Interviewer: The target is 3-dehydroquinate dehydratase from Gloeobacter violaceus: MPIAASLRVLLLNGPNLSLLGRREVDVYGTVTLADIERTLQLDAQDLDVELSCLQSNHEGVLIDAIHDAFGRCDGLVINPGGLTHTSVALRDAIAGVGLPTVEVHMSNVYRRESFRHHSFIAPVAVGQISGFGADSYRLGLRAIALFLRRRAEQDEGPCR

The starting nanobody, numbered sequentially rather than by an antibody scheme, is: QVQLVESGGGLVQPGGSLRLSCAASGFTFEDIEDLRLGWFRQAPGQGLEAVAAINQPTGITYYADSVKGRFTISRDNSKNTLYLQMNSLRAEDTAVYYCAATIVTGDSPWDYKRYWGQGTLVTVSS

Modelled complex:
Amino acid sequence: MPIAASLRVLLLNGPNLSLLGRREVDVYGTVTLADIERTLQLDAQDLDVELSCLQSNHEGVLIDAIHDAFGRCDGLVINPGGLTHTSVALRDAIAGVGLPTVEVHMSNVYRRESFRHHSFIAPVAVGQISGFGADSYRLGLRAIALFLRRRAEQDEGPCR
Amino acid sequence: QVQLVESGGGLVQPGGSLRLSCAASGFTFEDIEDLRLGWFRQAPGQGLEAVAAINQPTGITYYADSVKGRFTISRDNSKNTLYLQMNSLRAEDTAVYYCAATIVTGDSPWDYKRYWGQGTLVTVSS
């Protein structure tokens, strides 16, 4: 990847993440997905990243988005929601396309039920960031940007 | 040890076809469990663009939007050769085309080595 070009990053959010901050039982100051995306777009400008966002409750839509990212995006930040713990198909899509991926979670999944302690995405991700609320996304965006730039500096590309 | 050698580039008119070949040596496609083979291109004054890829064990292919329906990636394991069939060529397909092999060397898919060919020039012009 050329070092001088803007990085192209896809943000994917899995099932039920459209409900962040929108339930009537939420406390004041609860961050919505739209708020997160707005913050990340501002961060992306500072990072010279072109950020595209998609949320879906449908596994196939997320998989298709990952497939469509081939040649169009340089990296992925994904909060897979519950699919984290169940989706071999999502894992296979990431691995198959070869899209560098940072997995993010708002909650510390290790403080929750034991079935949430296993991630199908973790083995195909560059790393995981969990437990920082909305800041998990901001840290994830910075992490993927740093990874992609370091990789571009180390990958000399075609030699003569 | 590992070498990739492209061939098949040249001058072609718009609407024409070319078939690129990439002969690999120093490893055998079938011997590598986590092997991704691909074609990249670089037009004058442009960055390197991924064109097509094939995950060798599964045979699953991926294409950039700009070439979907016109280009076909394939490989022949018995000849240890990767191919790119390019149909309905357009002026914007003019570029140096590079073959690449990505071999996962560790427990993580990000522990890999990538090997590049020397490139073959494709010029689409009337």

Where does it sit?

Designer: Its CDR loops cover target F70, A95 to P100, V124, V126 and R151, while its framework reaches target D68 and P158. All structures and binding effects here are computed, not measured.

Interviewer: Binder W110 lies against target G98, L99, P100 and V126, Y112 against target R151, and P57 has no stable partner. Is P57->D/W110->R/Y112->A an upgrade?

Designer: No, a predicted downgrade, with no reliable placement. Losing two aromatic contacts is the likely cause.

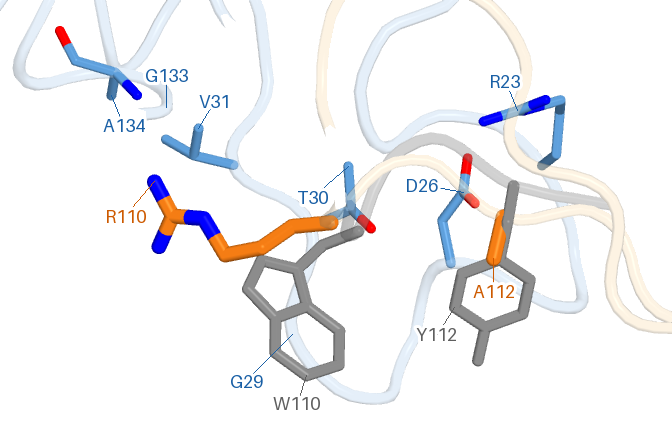
W110->R/Y112->A near target R23, D26 and G133, old binder overlaid on the new pose, with old side chains gray, new ones orange and target residues blue. Each close-up shows one of several predicted models, with close polar atoms joined by dashes; the discussion ignores those that don't recur across predictions.

Interviewer: Binder R36 hydrogen-bonds to target A95's backbone, and Y112 touches target R151. Is R36->L/Y112->T likely to strengthen binding?

Designer: No, it is predicted to weaken it. The pose is uncertain, and either change could be responsible.

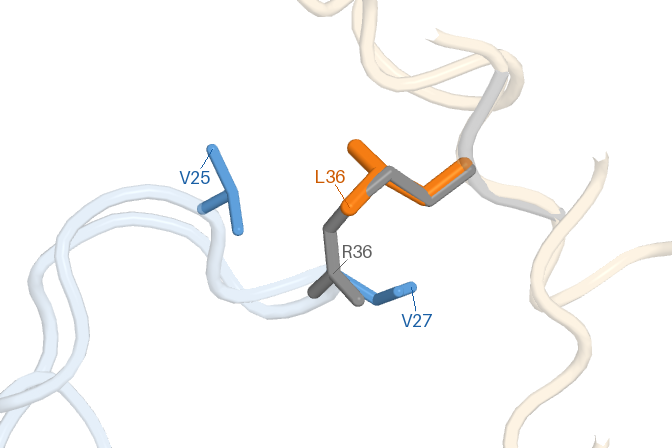
R36->L overlaid on the new pose, near target V25 and V27.

Interviewer: How does R36->L alone, at that same backbone contact, change binding?

Designer: It erodes predicted binding and leaves no clear pose, probably because leucine's side chain cannot donate hydrogen bonds.

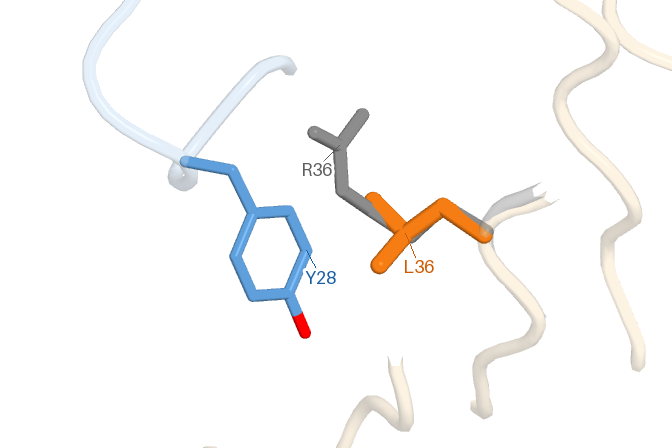
R36->L overlaid on the new pose, near target Y28.

Interviewer: Binder D34, V104 and T105 make no lasting contact. Does D34->G/V104->P/T105->I leave affinity intact?

Designer: Predicted affinity actually increases, making this the running best. The new residues make no steady contact either, but the binder shifts: its R36 trades target A95's backbone for G98's, and its R36 and N55 reach target F70. Altered loop shape may explain it.

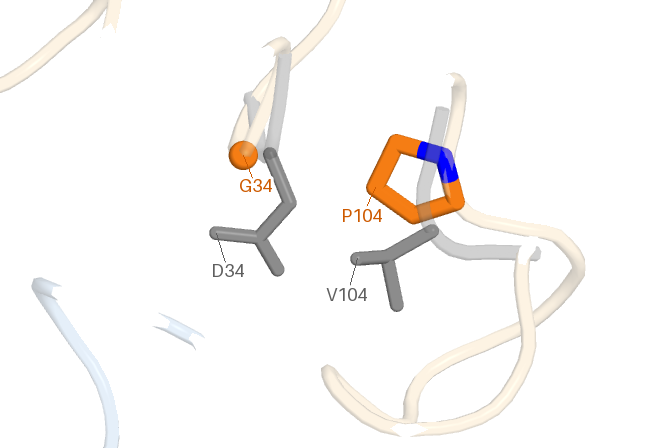
D34->G/V104->P overlaid on the new pose, with no target residue nearby.

Interviewer: Besides those contacts, binder N55 bonds to the backbone of target G96 and V97, while binder E30 has no regular partner. Is E30->S/R36->L/N55->V an upgrade?

Designer: No, a large predicted downgrade without a dependable pose. Removing two backbone-bonding side chains may be the reason.

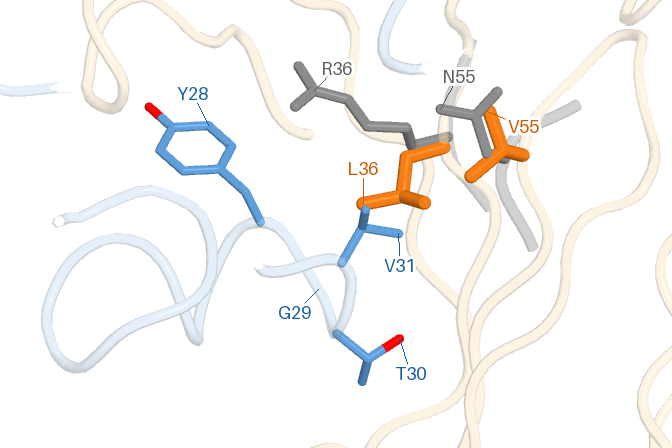
R36->L/N55->V overlaid on the new pose, near target Y28 to V31.

Interviewer: Binder I60 touches target H67 and F70, and N55 has those backbone bonds. Is N55->V/I60->T likely to strengthen binding?

Designer: Yes, slightly, in the prediction, and it carries forward. V55 grazes target G96 and T60 disengages. In the shifted pose, binder R36 bonds to target G96's backbone and binder Y62 covers target G96 and V97, perhaps compensating.

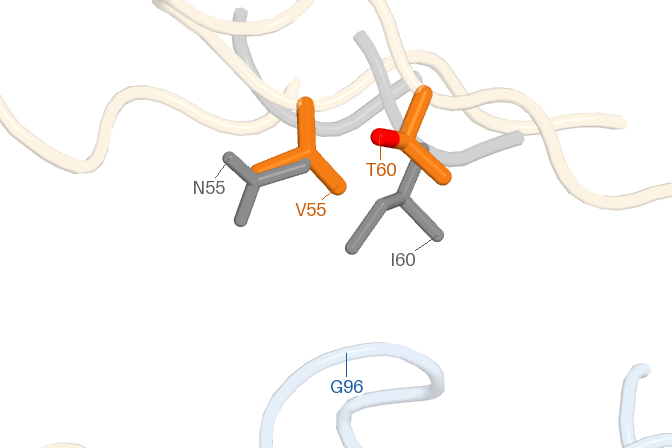
N55->V/I60->T overlaid on the new pose, beside target G96.

Interviewer: Binder P57 and I105 have no steady partners. How does P57->A/I105->T change binding?

Designer: It erodes modelled binding. Neither replacement engages the target, but binder Y112 loses a hydrogen bond to target R151, suggesting an indirect effect.

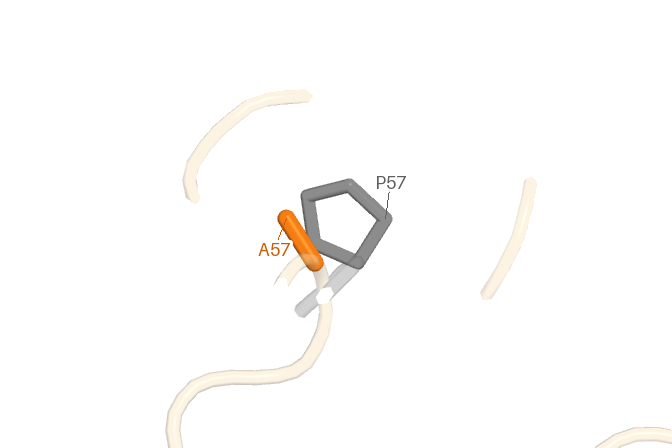
P57->A, with no target residue nearby.

Interviewer: Binder R36 now bonds to target A95 through V97, W110 touches target L99, P100, V126 and F147, and Y112 holds target R151. Does R36->I/W110->Y/Y112->T leave affinity intact?

Designer: No, computed affinity drops sharply, and no convincing pose emerges. Three contacting side chains shrink together, so their shares are unclear.

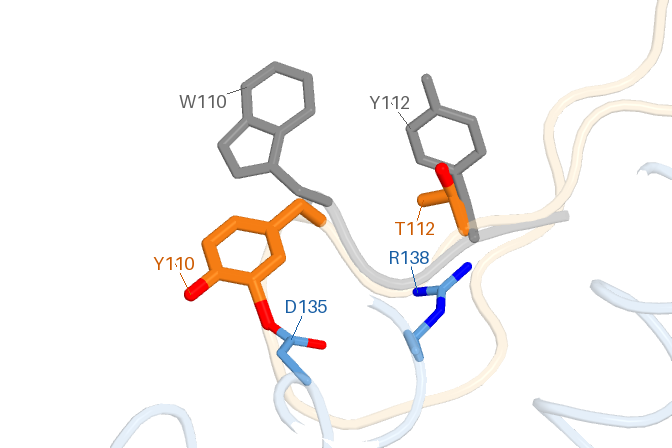
W110->Y/Y112->T overlaid on the new pose, near target D135 and R138.

Interviewer: Binder A53 touches target F70, and R36 holds that same backbone stretch. Is R36->Y/A53->H an upgrade?

Designer: No, a predicted downgrade. H53 keeps target F70, touches V97 and bonds to G96, but Y36 retains only the bond to target A95. Tyrosine probably cannot replace arginine's several donors.

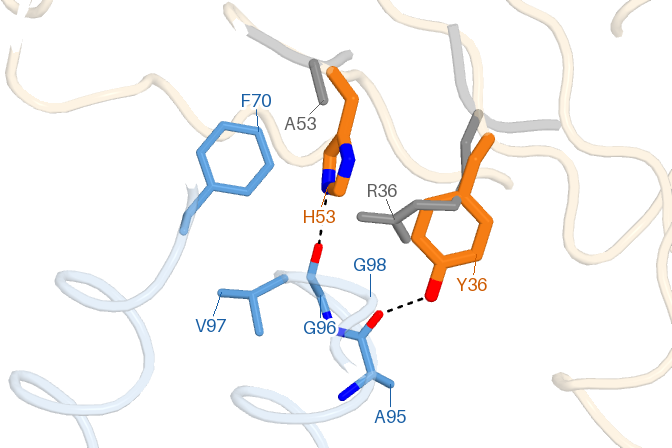
R36->Y/A53->H with target F70 and A95 to G98.

Interviewer: Binder P109 rests on target V124. Is P109->I likely to strengthen binding?

Designer: Yes, that is the prediction, and it becomes the running best. I109 touches both target V124 and A95, so its branched side chain probably fills this nonpolar spot better.

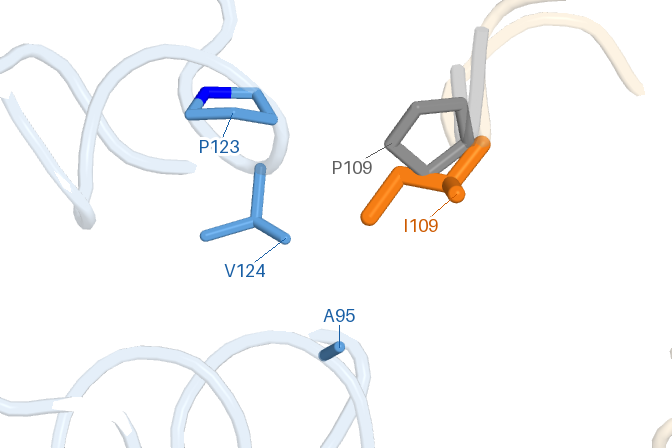
P109->I with target A95, P123 and V124.

Interviewer: Binder Y112 lies against target R151 and hydrogen-bonds to it. How does Y112->E change binding?

Designer: It erodes predicted binding badly, although E112 forms a salt bridge with that arginine. Binder R36 also loses its bonds to target G96 and V97. Charge pairing apparently cannot replace the ring's packing.

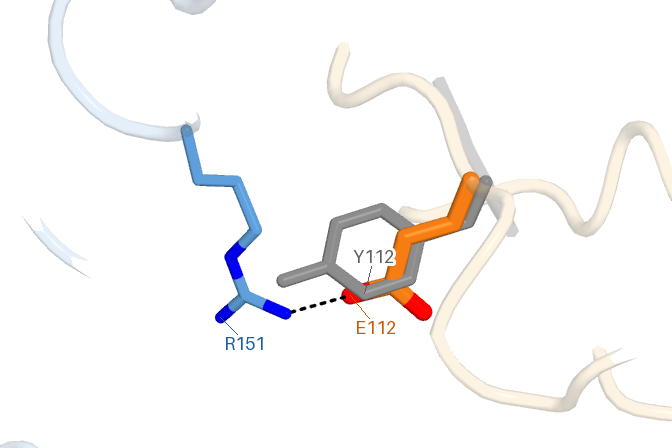
Y112->E with target R151.

Interviewer: Binder W110 covers target G98 to P100, V124 and V126, while R114 only brushes target D155. Does W110->I/R114->Y leave affinity intact?

Designer: No, expected affinity falls steeply and the placement is unreliable. Losing the broad indole ring seems the likelier cause, though the changes come together.

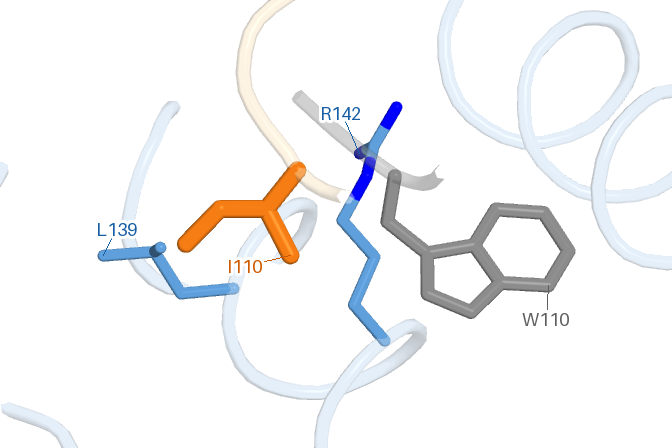
W110->I overlaid on the new pose, near target L139 and R142.

Interviewer: Binder A53 meets target F70, and Y112 holds target R151. Is A53->L/Y112->W an upgrade?

Designer: No, a large computed downgrade. Both replacements keep their partners, but W112 lacks tyrosine's hydrogen bond, and binder I109 leaves target A95. Extra bulk may disturb the fit.

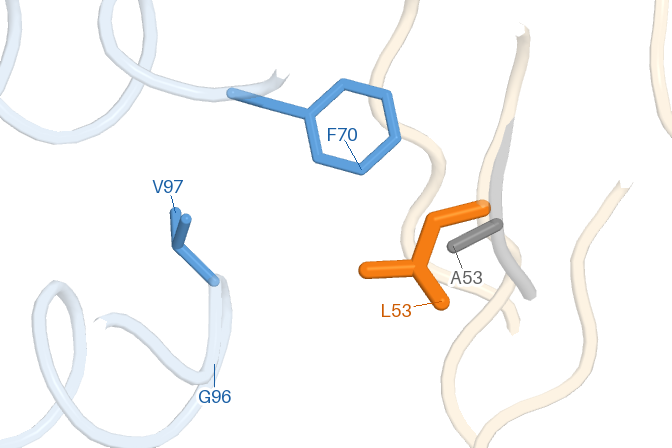
A53->L with target F70, G96 and V97.

Interviewer: Binder Y62 covers target F70, G96 and V97, while I109 and W110 share target V124. Is Y62->Q/I109->F/W110->K likely to strengthen binding?

Designer: No, this candidate is predicted to bind far more weakly, with no trustworthy pose. Flexible polar side chains probably suit those nonpolar surfaces poorly.

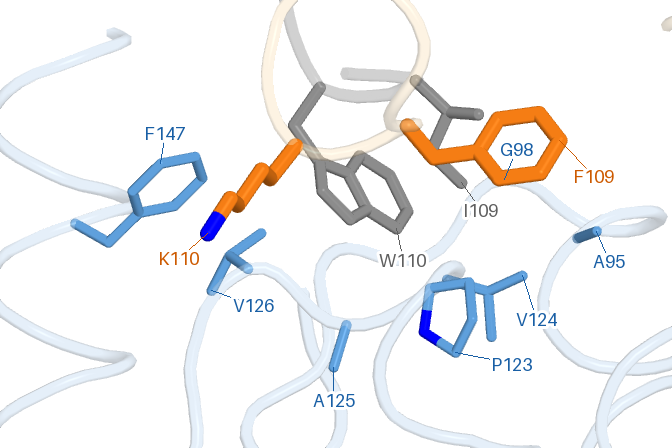
I109->F/W110->K with target A95, G98, P123 to V126 and F147.

Interviewer: Binder R36 bonds to the backbone of target G96 and V97. How does R36->Q change binding?

Designer: It greatly erodes modelled binding. Q36 only skims those residues. Glutamine can donate hydrogen bonds, but probably lacks the necessary reach or charge.

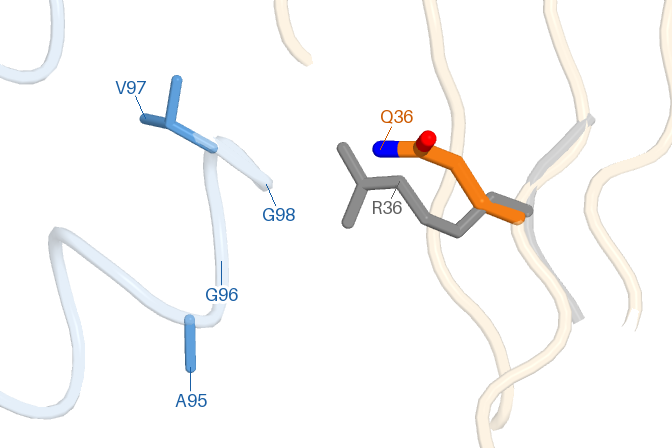
R36->Q with target A95 to G98.

Interviewer: Binder D107 has no stable contact, I109 touches target A95 and V124, and W110 fills the adjoining patch. Does D107->G/I109->G/W110->R leave affinity intact?

Designer: No, predicted affinity drops heavily. Neither glycine engages, and R110 lies against only target A125 and V126, keeping a backbone bond to R151. Lost nonpolar packing is the likely reason.

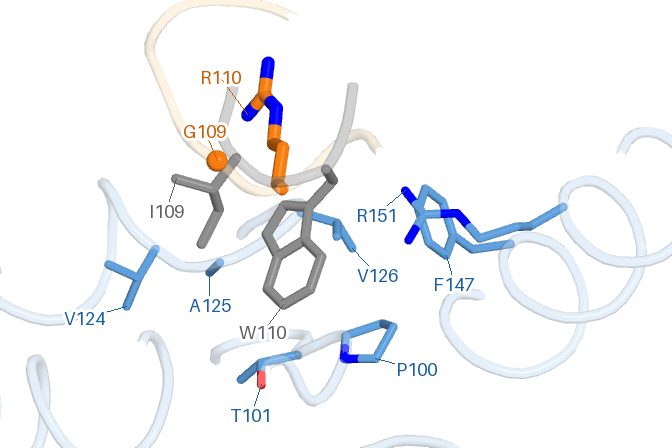
I109->G/W110->R with target P100, V124 to V126 and R151.

Interviewer: Which candidate is best overall?

Designer: The one carrying D34->G/N55->V/I60->T/V104->P/T105->I/P109->I: QVQLVESGGGLVQPGGSLRLSCAASGFTFEDIEGLRLGWFRQAPGQGLEAVAAIVQPTGTTYYADSVKGRFTISRDNSKNTLYLQMNSLRAEDTAVYYCAATIPIGDSIWDYKRYWGQGTLVTVSS

Its predicted binding is far better than the start's, with moderate confidence in the interface.

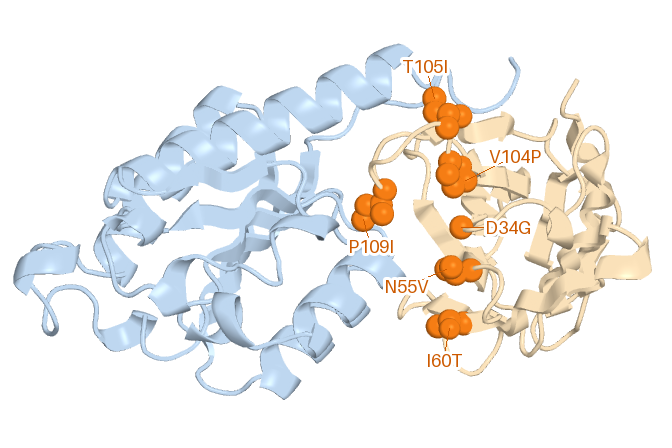
The final complex, target pale blue and binder pale orange, with changed side chains as orange spheres.

Interviewer: What does this target want from a binder?

Designer: The predictions favor arginine at binder position 36 for the backbone of target G96 and V97, isoleucine at 109 for target A95 and V124, and tyrosine at 112 for target R151. Single changes support each.

They also favor tryptophan at 110 across target G98 to P100, V124 and V126, with tyrosine at 62 and a small residue at 53 beside target F70, though that evidence comes from combined changes. The binder's framework adds salt bridges to target D68 and R72 and packing on P158.

They disfavor replacing binder R36, trading the aromatic contacts for charged or smaller side chains, and enlarging positions 53 and 112 together.